# Fitting a minibinder to COX assembly mitochondrial protein

How does a small helical protein cover an oily surface while accommodating the charges beside it? This site on vertebrate COX assembly mitochondrial protein poses that problem, with phenylalanines, methionine and valine lying among lysines and arginines on two helices and their connecting loop.

Target sequence: MGTANAEEVHLRHVETDVLIPQKMREKAKERCAERVEAFSHCCREKGFFMVFKCREENSALKECLTLHYNDPAFFEECKQEYIREKLEFQRTGIPMKNRKQKLPTSM

Starting binder, 92 residues: GGEEERFLAGYSPEKRYAARRIMQIAEEIQEEFAGDPAKILEIEMLMTEAHELYMEKLSDKDILEVAKRLEKIPDLDETAAYLEKIMEKILQ

In silico complex, binder last:
Amino acid sequence: MGTANAEEVHLRHVETDVLIPQKMREKAKERCAERVEAFSHCCREKGFFMVFKCREENSALKECLTLHYNDPAFFEECKQEYIREKLEFQRTGIPMKNRKQKLPTSM
Amino acid sequence: GGEEERFLAGYSPEKRYAARRIMQIAEEIQEEFAGDPAKILEIEMLMTEAHELYMEKLSDKDILEVAKRLEKIPDLDETAAYLEKIMEKILQ
Repeated sequence: MGTANAEEVHLRHVETDVLIPQKMREKAKERCAERVEAFSHCCREKGFFMVFKCREENSALKECLTLHYNDPAFFEECKQEYIREKLEFQRTGIPMKNRKQKLPTSM
Repeated sequence: GGEEERFLAGYSPEKRYAARRIMQIAEEIQEEFAGDPAKILEIEMLMTEAHELYMEKLSDKDILEVAKRLEKIPDLDETAAYLEKIMEKILQ
């Protein structure tokens, strides 16, 4: 049972090329949460001037995200999490992405 | 205000217009999509990055056209897609 996720789960091209990268973007923001908060805070504090005054915060956040996007171990982690969610959906019929409820509004 | 005017004083009229429109769009997006902070963050990052690039790389005429296009785009996903296109074109 557990080894099926580790060895050979057949993934369609859309899963590998779109859905897993989409999950990577979501997970990377969690891993870079301090930099997300710093940039978001700067944007609210600087208002009109954010595109000039928050460039350092934006660059730091982008660097953190890019580090994760380029990490093969992070890709595999996201791939395995995607596979677990896919198998859970197959077992229960409840897709996480089809729920129509609001996300939390806190940062 | 006064700080805004001083900060923008060295910019061409086209660049001043673009900077003001981008900030107005950023404020409107935050208000309209207050329930989707992930989308707001995505747009703010793209706007900051795209603004930095186009102020350095585009002519005043082209900057004005980008700002006018951003004003007409009605939703967040289309705004993000347009900003990404502009960045790709500049980086080629």

All structures and binding outcomes here are computed predictions, not measurements. Each mutant is built on and compared with the reference, the best design so far, and its mutations carry forward only if it becomes the new reference. Target residues are labelled as such; all others are the binder's.

## Mutant 1

Q: Phe7 rests on target Phe49 and Phe52, and Glu49 forms a salt bridge with target Lys62. Is Phe7→Asp + Glu49→Ser expected to keep, gain or lose binding?

A: It is likely to lose binding. No reliable complex emerges. Charge beside the aromatic rings or the missing salt bridge could be responsible.

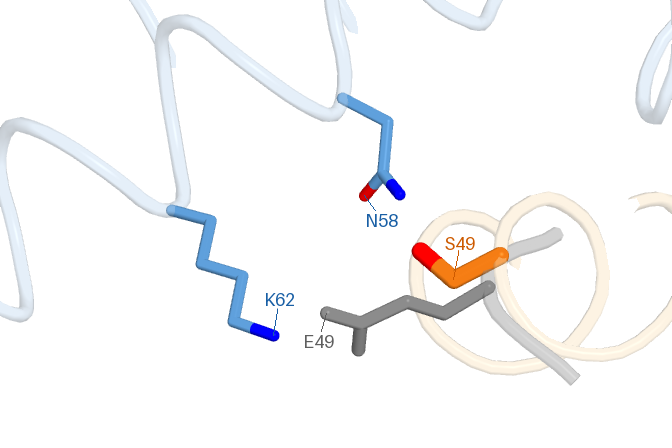
Glu49→Ser is overlaid on the reference pose near target Asn58 and Lys62, with the old side chain gray, the new orange and target residues blue. Throughout, dashed lines are the polar contacts of just the one model drawn; the text goes by what most predictions agree on, which may be fewer bonds.

## Mutant 2

Q: Ala19 touches target Phe52, while Ala34, in a loop, has no steady partner. Does Ala19→Leu + Ala34→Val improve recognition?

A: No, predicted recognition worsens. The pose is uncertain, so crowding by the larger leucine is only a guess.

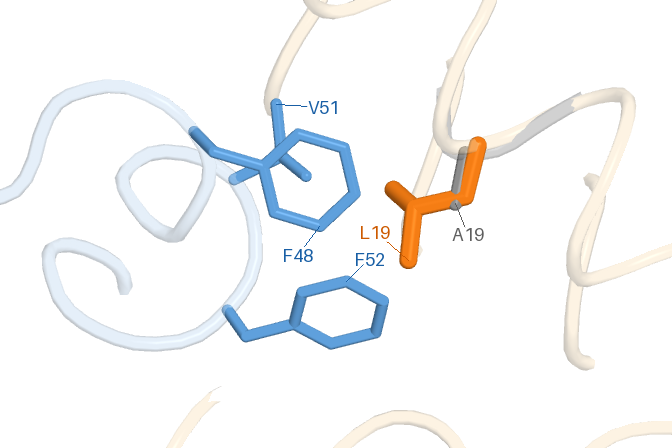
Ala19→Leu is overlaid on the reference pose near target Phe48, Val51 and Phe52.

## Mutant 3

Q: What happens to binding with Phe7→Leu, which replaces the helix 1 ring lying against target Phe49 and Phe52?

A: It likely goes up, and this mutant becomes the reference. Leu7 keeps both partners and adds target Lys53. Elsewhere, Met23 reaches target Phe52, Ala26 meets target Met50, and His51 hydrogen-bonds to target Arg55. A smaller hydrophobic side chain may let the surfaces settle closer.

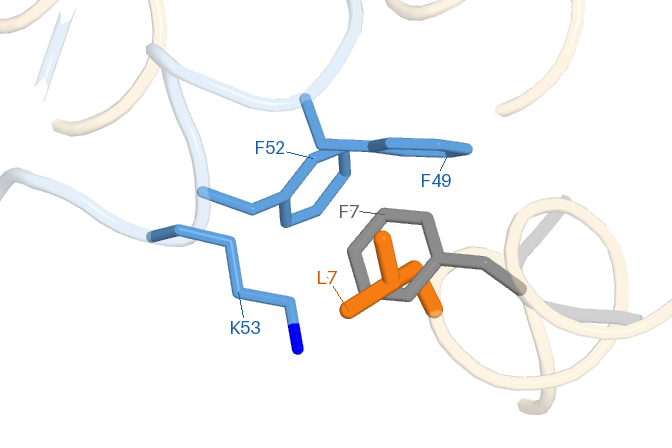
Phe7→Leu appears with target Phe49, Phe52 and Lys53.

## Mutant 4

Q: On helix 3, Met47 grazes target Val51, and Thr48 contacts target Arg55 and Asn58. Should we expect Met47→Val + Thr48→Val to keep, gain or lose binding?

A: A large gain is predicted, making this the reference. Val47 stays marginal, while Val48 adds target Phe39 and Met50. New hydrogen bonds join the Met45 backbone to target Asn58, and His51 to the backbone of target Val51. Trading threonine's hydroxyl for a methyl plausibly suits these oily neighbours, though neither mutation is tested alone.

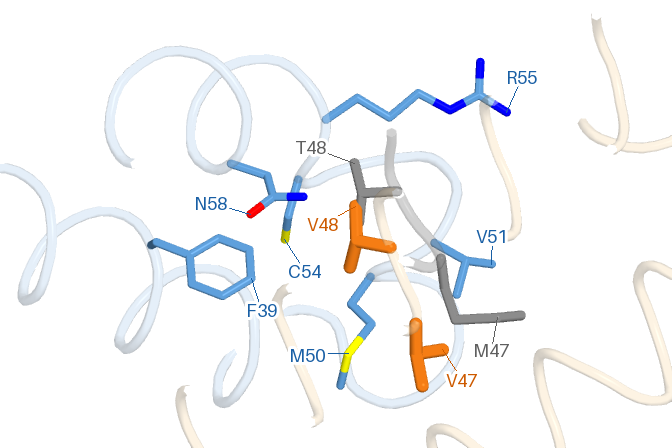
Thr48→Val + Met47→Val appears with target Phe39, Met50, Val51, Arg55 and Asn58.

## Mutant 5

Q: His51 lies against target Val51 and Phe52, hydrogen-bonding to the target's Val51 backbone and Arg55. Loop residue Asp36 has no steady contact. Does Asp36→Trp + His51→Phe improve recognition?

A: No, predicted recognition worsens greatly. Phe51 keeps the packing but makes neither bond, and Trp36 finds no partner. The bond from Met45 to target Asn58 also disappears, so lost polar contacts are a likely cause.

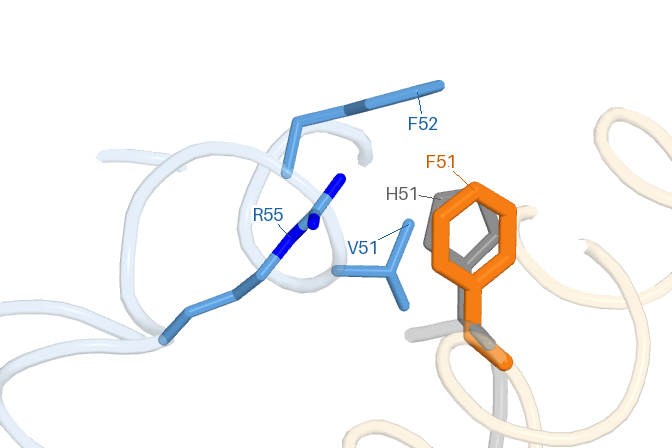
His51→Phe appears with target Val51, Phe52 and Arg55.

## Mutant 6

Q: Met45 nestles among target Phe39, Leu61, Lys62 and Leu65. What happens to binding with Met45→Gln?

A: It likely goes down. Gln45 hydrogen-bonds to target Asn58 but lets go of target Lys62 and Leu65. A polar amide apparently cannot replace methionine's hydrophobic packing.

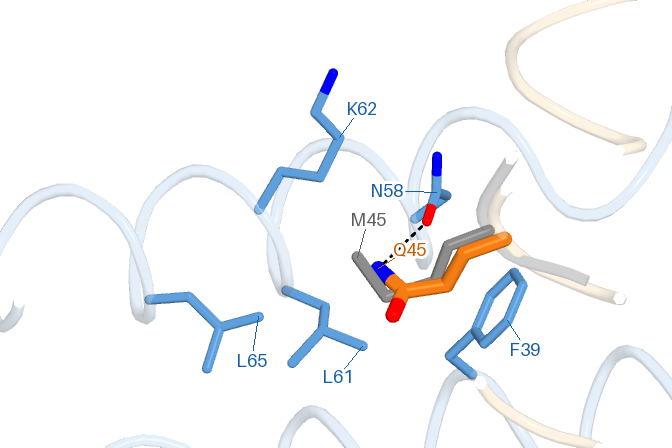
Met45→Gln appears with target Phe39, Asn58, Leu61, Lys62 and Leu65.

## Mutant 7

Q: Asp36→Trp + His51→Leu changes the unengaged loop residue and the histidine bonded to target Val51 and Arg55. Is binding expected to hold, rise or fall?

A: It is likely to fall sharply. Leu51 touches target Val51 and Phe52 without hydrogen bonds, and extra packing elsewhere fails to compensate. Histidine's polarity again seems valuable, although Trp36 could share the blame.

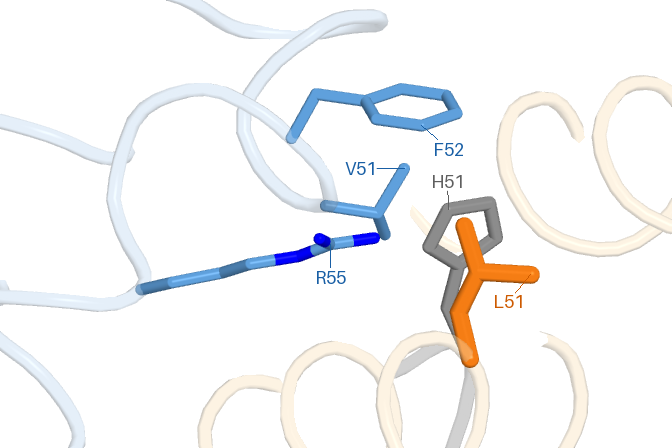
His51→Leu appears with target Val51, Phe52 and Arg55.

## Mutant 8

Q: Ala26 touches target Met50, and His51 bonds to target Val51 and Arg55. Does Ala26→Phe + His51→Ile confer better recognition?

A: No, modelled recognition is much poorer. Phe26 still meets target Met50, but Ile51 retains only packing against target Val51. A new salt bridge from Glu52 to target Arg55 does not rescue it. With Trp36 absent here, losing histidine is the common suspect.

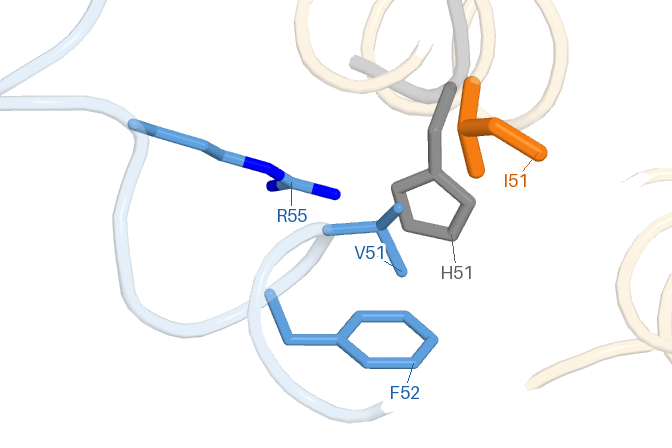
His51→Ile appears with target Val51, Phe52 and Arg55.

## Mutant 9

Q: Glu4 leans on target Phe49, while Asp36 lacks a partner. What happens to binding with Glu4→Val + Asp36→Trp?

A: It likely goes down. Val4 touches target Phe48 as well as Phe49, and Trp36 remains unengaged. The contacts do not explain the loss.

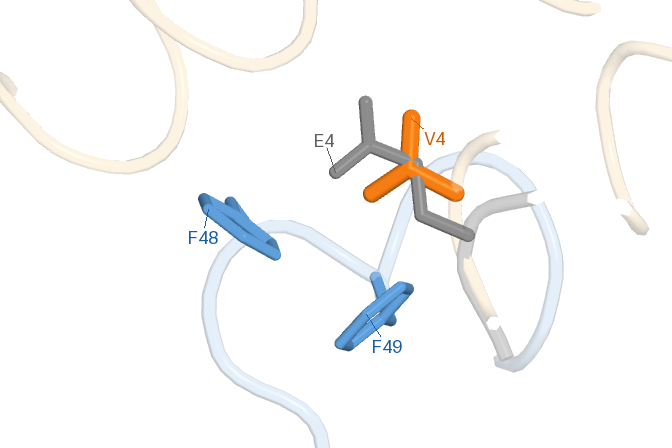
Glu4→Val appears with target Phe48 and Phe49.

## Mutant 10

Q: Glu3 touches target Phe49 and pairs with target Lys53, while Glu49 pairs with target Lys62. Would Glu3→Phe + Glu49→Pro keep, gain or lose binding?

A: It is predicted to lose a great deal. The binder cannot be placed reliably. Both acidic partners for the lysines are gone, and proline may also distort helix 3.

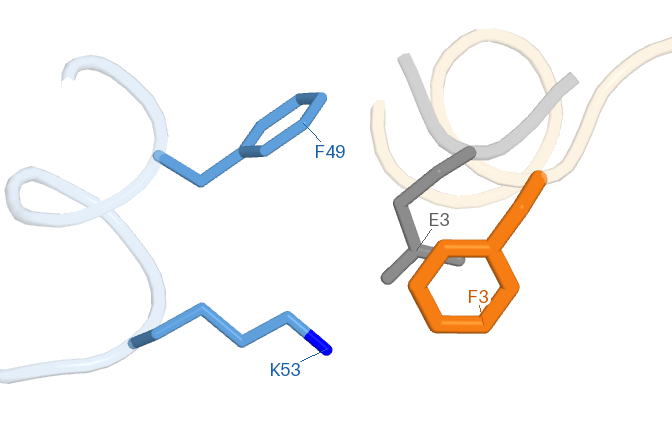
Glu3→Phe is overlaid on the reference pose near target Phe49 and Lys53.

## Mutant 11

Q: Tyr11, in a loop, contacts target Phe52, and Glu27, on helix 2, contacts target Phe48. Does Tyr11→Asn + Glu27→Phe improve recognition?

A: No, predicted recognition is far worse. Without a trustworthy pose, the cost of removing one ring cannot be separated from that of adding another.

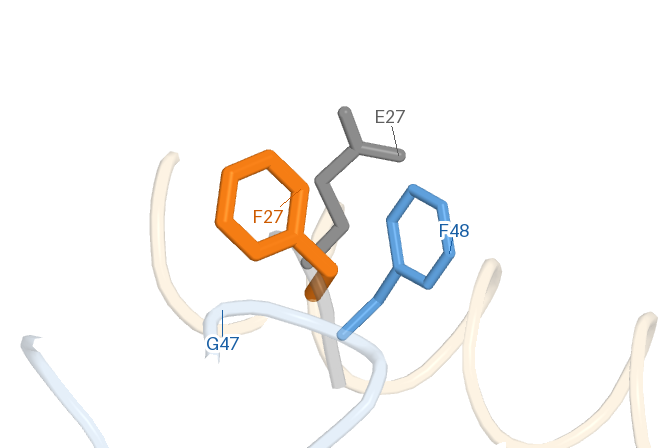
Glu27→Phe is overlaid on the reference pose near target Gly47 and Phe48.

## Mutant 12

Q: Neither Gln24 on helix 2 nor Ile40 on helix 3 steadily touches the target. What happens to binding with Gln24→Phe + Ile40→Leu?

A: It likely goes up, giving a new reference. Phe24 meets target Phe48, while Leu40 makes no steady contact. Leu8 and Ala19 replace Tyr11 against target Phe52, Glu27 leaves target Phe48, and Gln30 hydrogen-bonds to the backbone of target Cys43. Either the ring contact or this wider resettling could help.

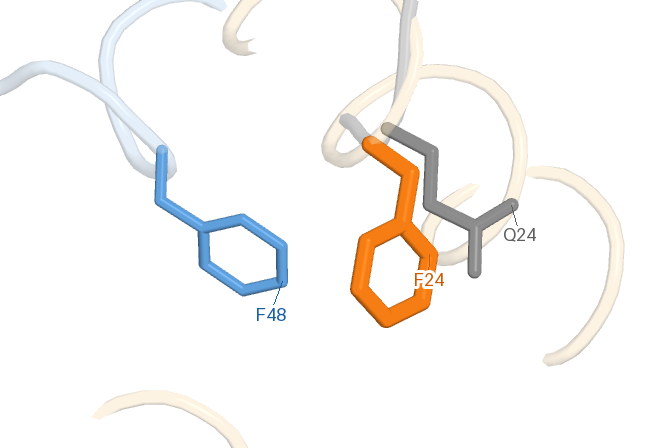
Gln24→Phe appears with target Phe48.

## Mutant 13

Q: Leu41 sits against target Val36 and Phe39, and Glu49 pairs with target Lys62. Is Leu41→His + Glu49→Ile expected to keep, gain or lose binding?

A: A heavy loss is likely. No dependable pose results. Putting a polar ring on an oily patch and removing a salt bridge may both hurt.

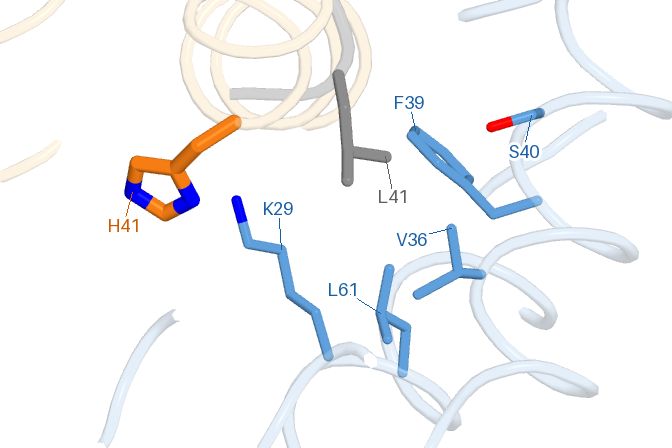
Leu41→His is overlaid on the reference pose near target Lys29, Val36 and Phe39.

## Mutant 14

Q: Glu3 and Leu7 both contact target Phe49 and Lys53, and Leu7 also reaches target Phe52. Does Glu3→Lys + Leu7→Pro improve recognition?

A: No, computed recognition deteriorates severely. The docking is unresolved, but Lys3 could repel target Lys53, and proline could disrupt helix 1.

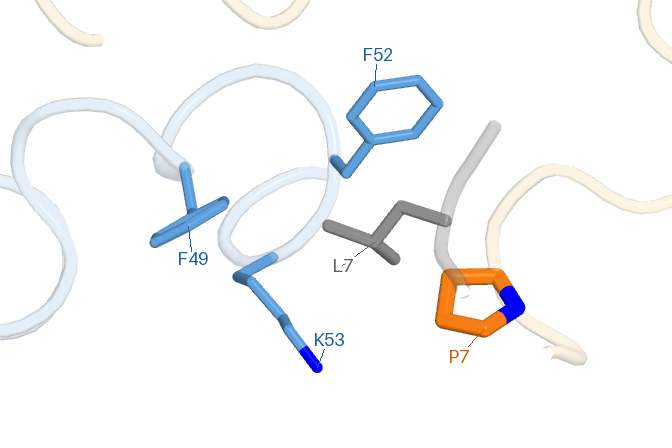
Leu7→Pro is overlaid on the reference pose near target Phe49, Phe52 and Lys53.

## Mutant 15

Q: Ala38 on helix 3 just brushes target Lys29. What happens to binding with Ala38→Thr?

A: It likely stays put, and the reference stands. Thr38 makes the same glancing contact, suggesting that this position is too peripheral to matter much.

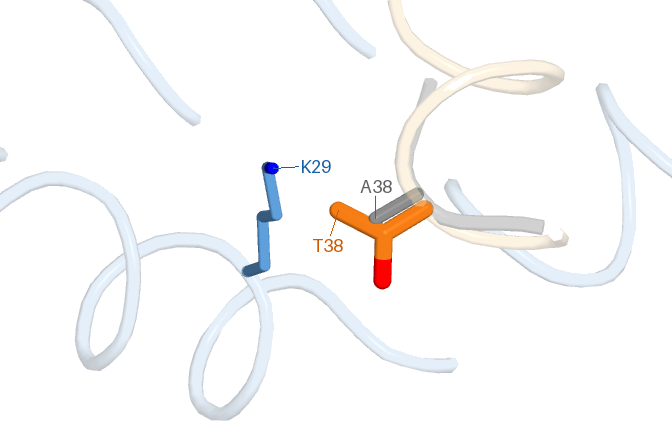
Ala38→Thr appears with target Lys29.

## Mutant 16

Q: Glu3 lies against target Phe49 and forms a salt bridge with target Lys53. Should Glu3→Gln keep, gain or lose binding?

A: The prediction is a large loss. Gln3 touches both partners but cannot form the salt bridge. Since the two side chains are similar in shape, the negative charge is probably what counts.

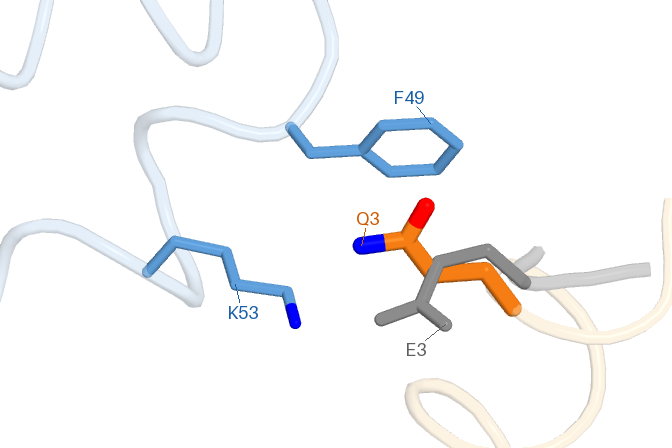
Glu3→Gln appears with target Phe49 and Lys53.

## Mutant 17

Q: Does Phe24→Thr, which replaces the ring resting on target Phe48, improve recognition?

A: No, predicted recognition is about the same, and the reference keeps Phe24. Thr24 has no steady contact, while Glu27 returns to target Phe48. The ring seems dispensable, so mutant 12 may owe its gain to Leu40 or to losing Gln24.

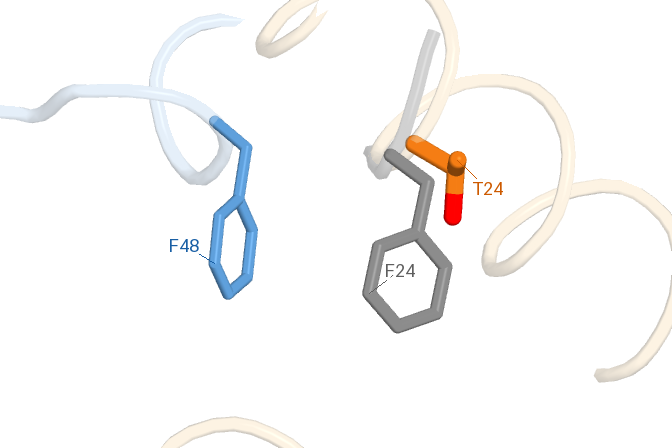
Phe24→Thr appears with target Phe48.

## Mutant 18

Q: Ile22 skims target Val51, while Val48 sits among target Phe39, Met50, Val51, Arg55 and Asn58. What happens to binding with Ile22→Val + Val48→Gln?

A: It likely drops steeply. Val22 now rests on target Val51. Gln48 hydrogen-bonds to the target's Val51 backbone and Asn58, but abandons target Phe39, Met50 and Arg55. As with threonine, polarity seems to suit position 48 poorly, though Val22 may contribute.

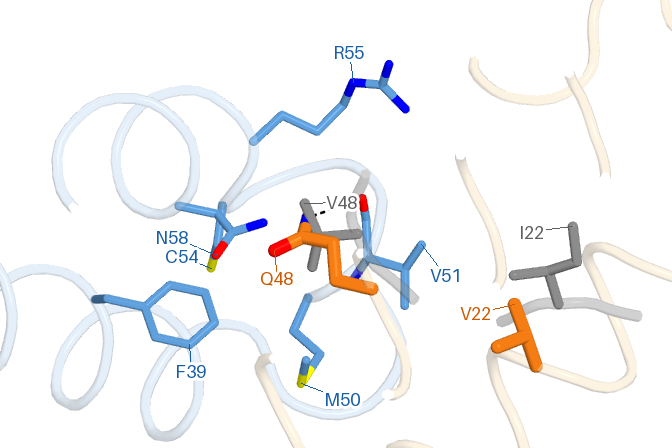
Val48→Gln + Ile22→Val appears with target Phe39, Met50, Val51, Arg55 and Asn58.

## Mutant 19

Q: Leu7 contacts target Phe49, Phe52 and Lys53. Is Leu7→Arg expected to keep, gain or lose binding?

A: It is likely to lose substantially. No convincing complex is modelled. A positive charge presumably fits badly beside these rings and a lysine.

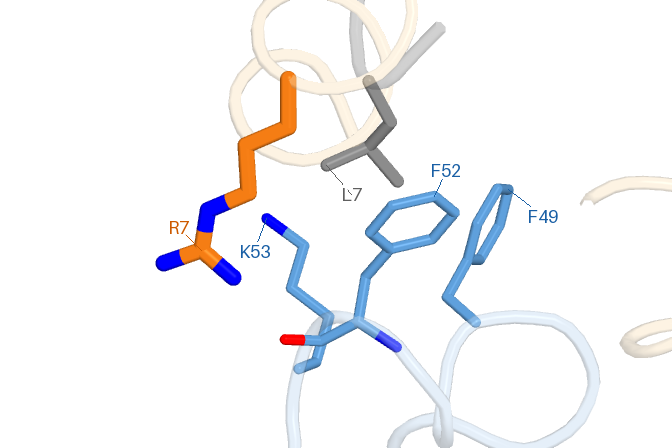
Leu7→Arg is overlaid on the reference pose near target Phe49, Phe52 and Lys53.

## What this target wants

The best design is mutant 12, which carries Phe7→Leu + Gln24→Phe + Ile40→Leu + Met47→Val + Thr48→Val. Its interface is confidently modelled, and it is predicted to bind far better than the start.

Final sequence: GGEEERLLAGYSPEKRYAARRIMFIAEEIQEEFAGDPAKLLEIEMLVVEAHELYMEKLSDKDILEVAKRLEKIPDLDETAAYLEKIMEKILQ

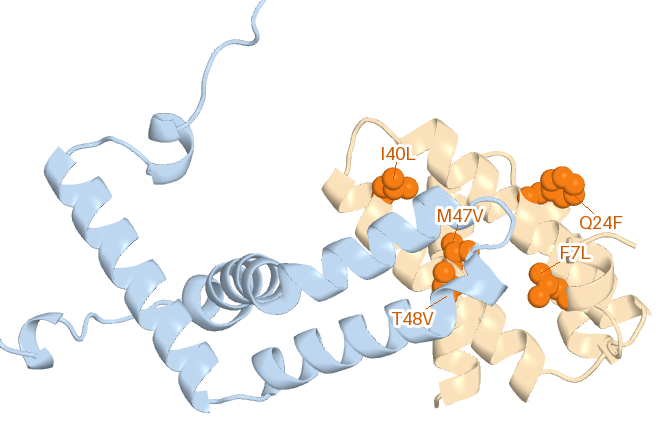
The final complex shows the target in pale blue and the binder in pale orange, with side chains that differ from the start as orange spheres.

The predictions favor a hydrophobic centre. Leucine outperforms phenylalanine at position 7, against target Phe49 and Phe52, and methionine outperforms glutamine at 45, against target Phe39, Leu61 and Leu65. Paired mutations also support Val48 against target Phe39 and Met50, and Leu41 against target Val36 and Phe39.

Around that centre, they favor particular polar partners, most clearly Glu3 opposite target Lys53. Glu49, opposite target Lys62, and His51 also look worth keeping, though neither is changed alone. His51 retains only its packing against target Val51 and Phe52 in the final model, so the role of its hydrogen bonds remains tentative.

Positions 24 and 38 tolerate threonine. The predictions argue against charge at 7, polar side chains at 41, 45 or 48, purely hydrophobic replacements for His51, removal of the acids facing the target's lysines, and proline within the contacting helices.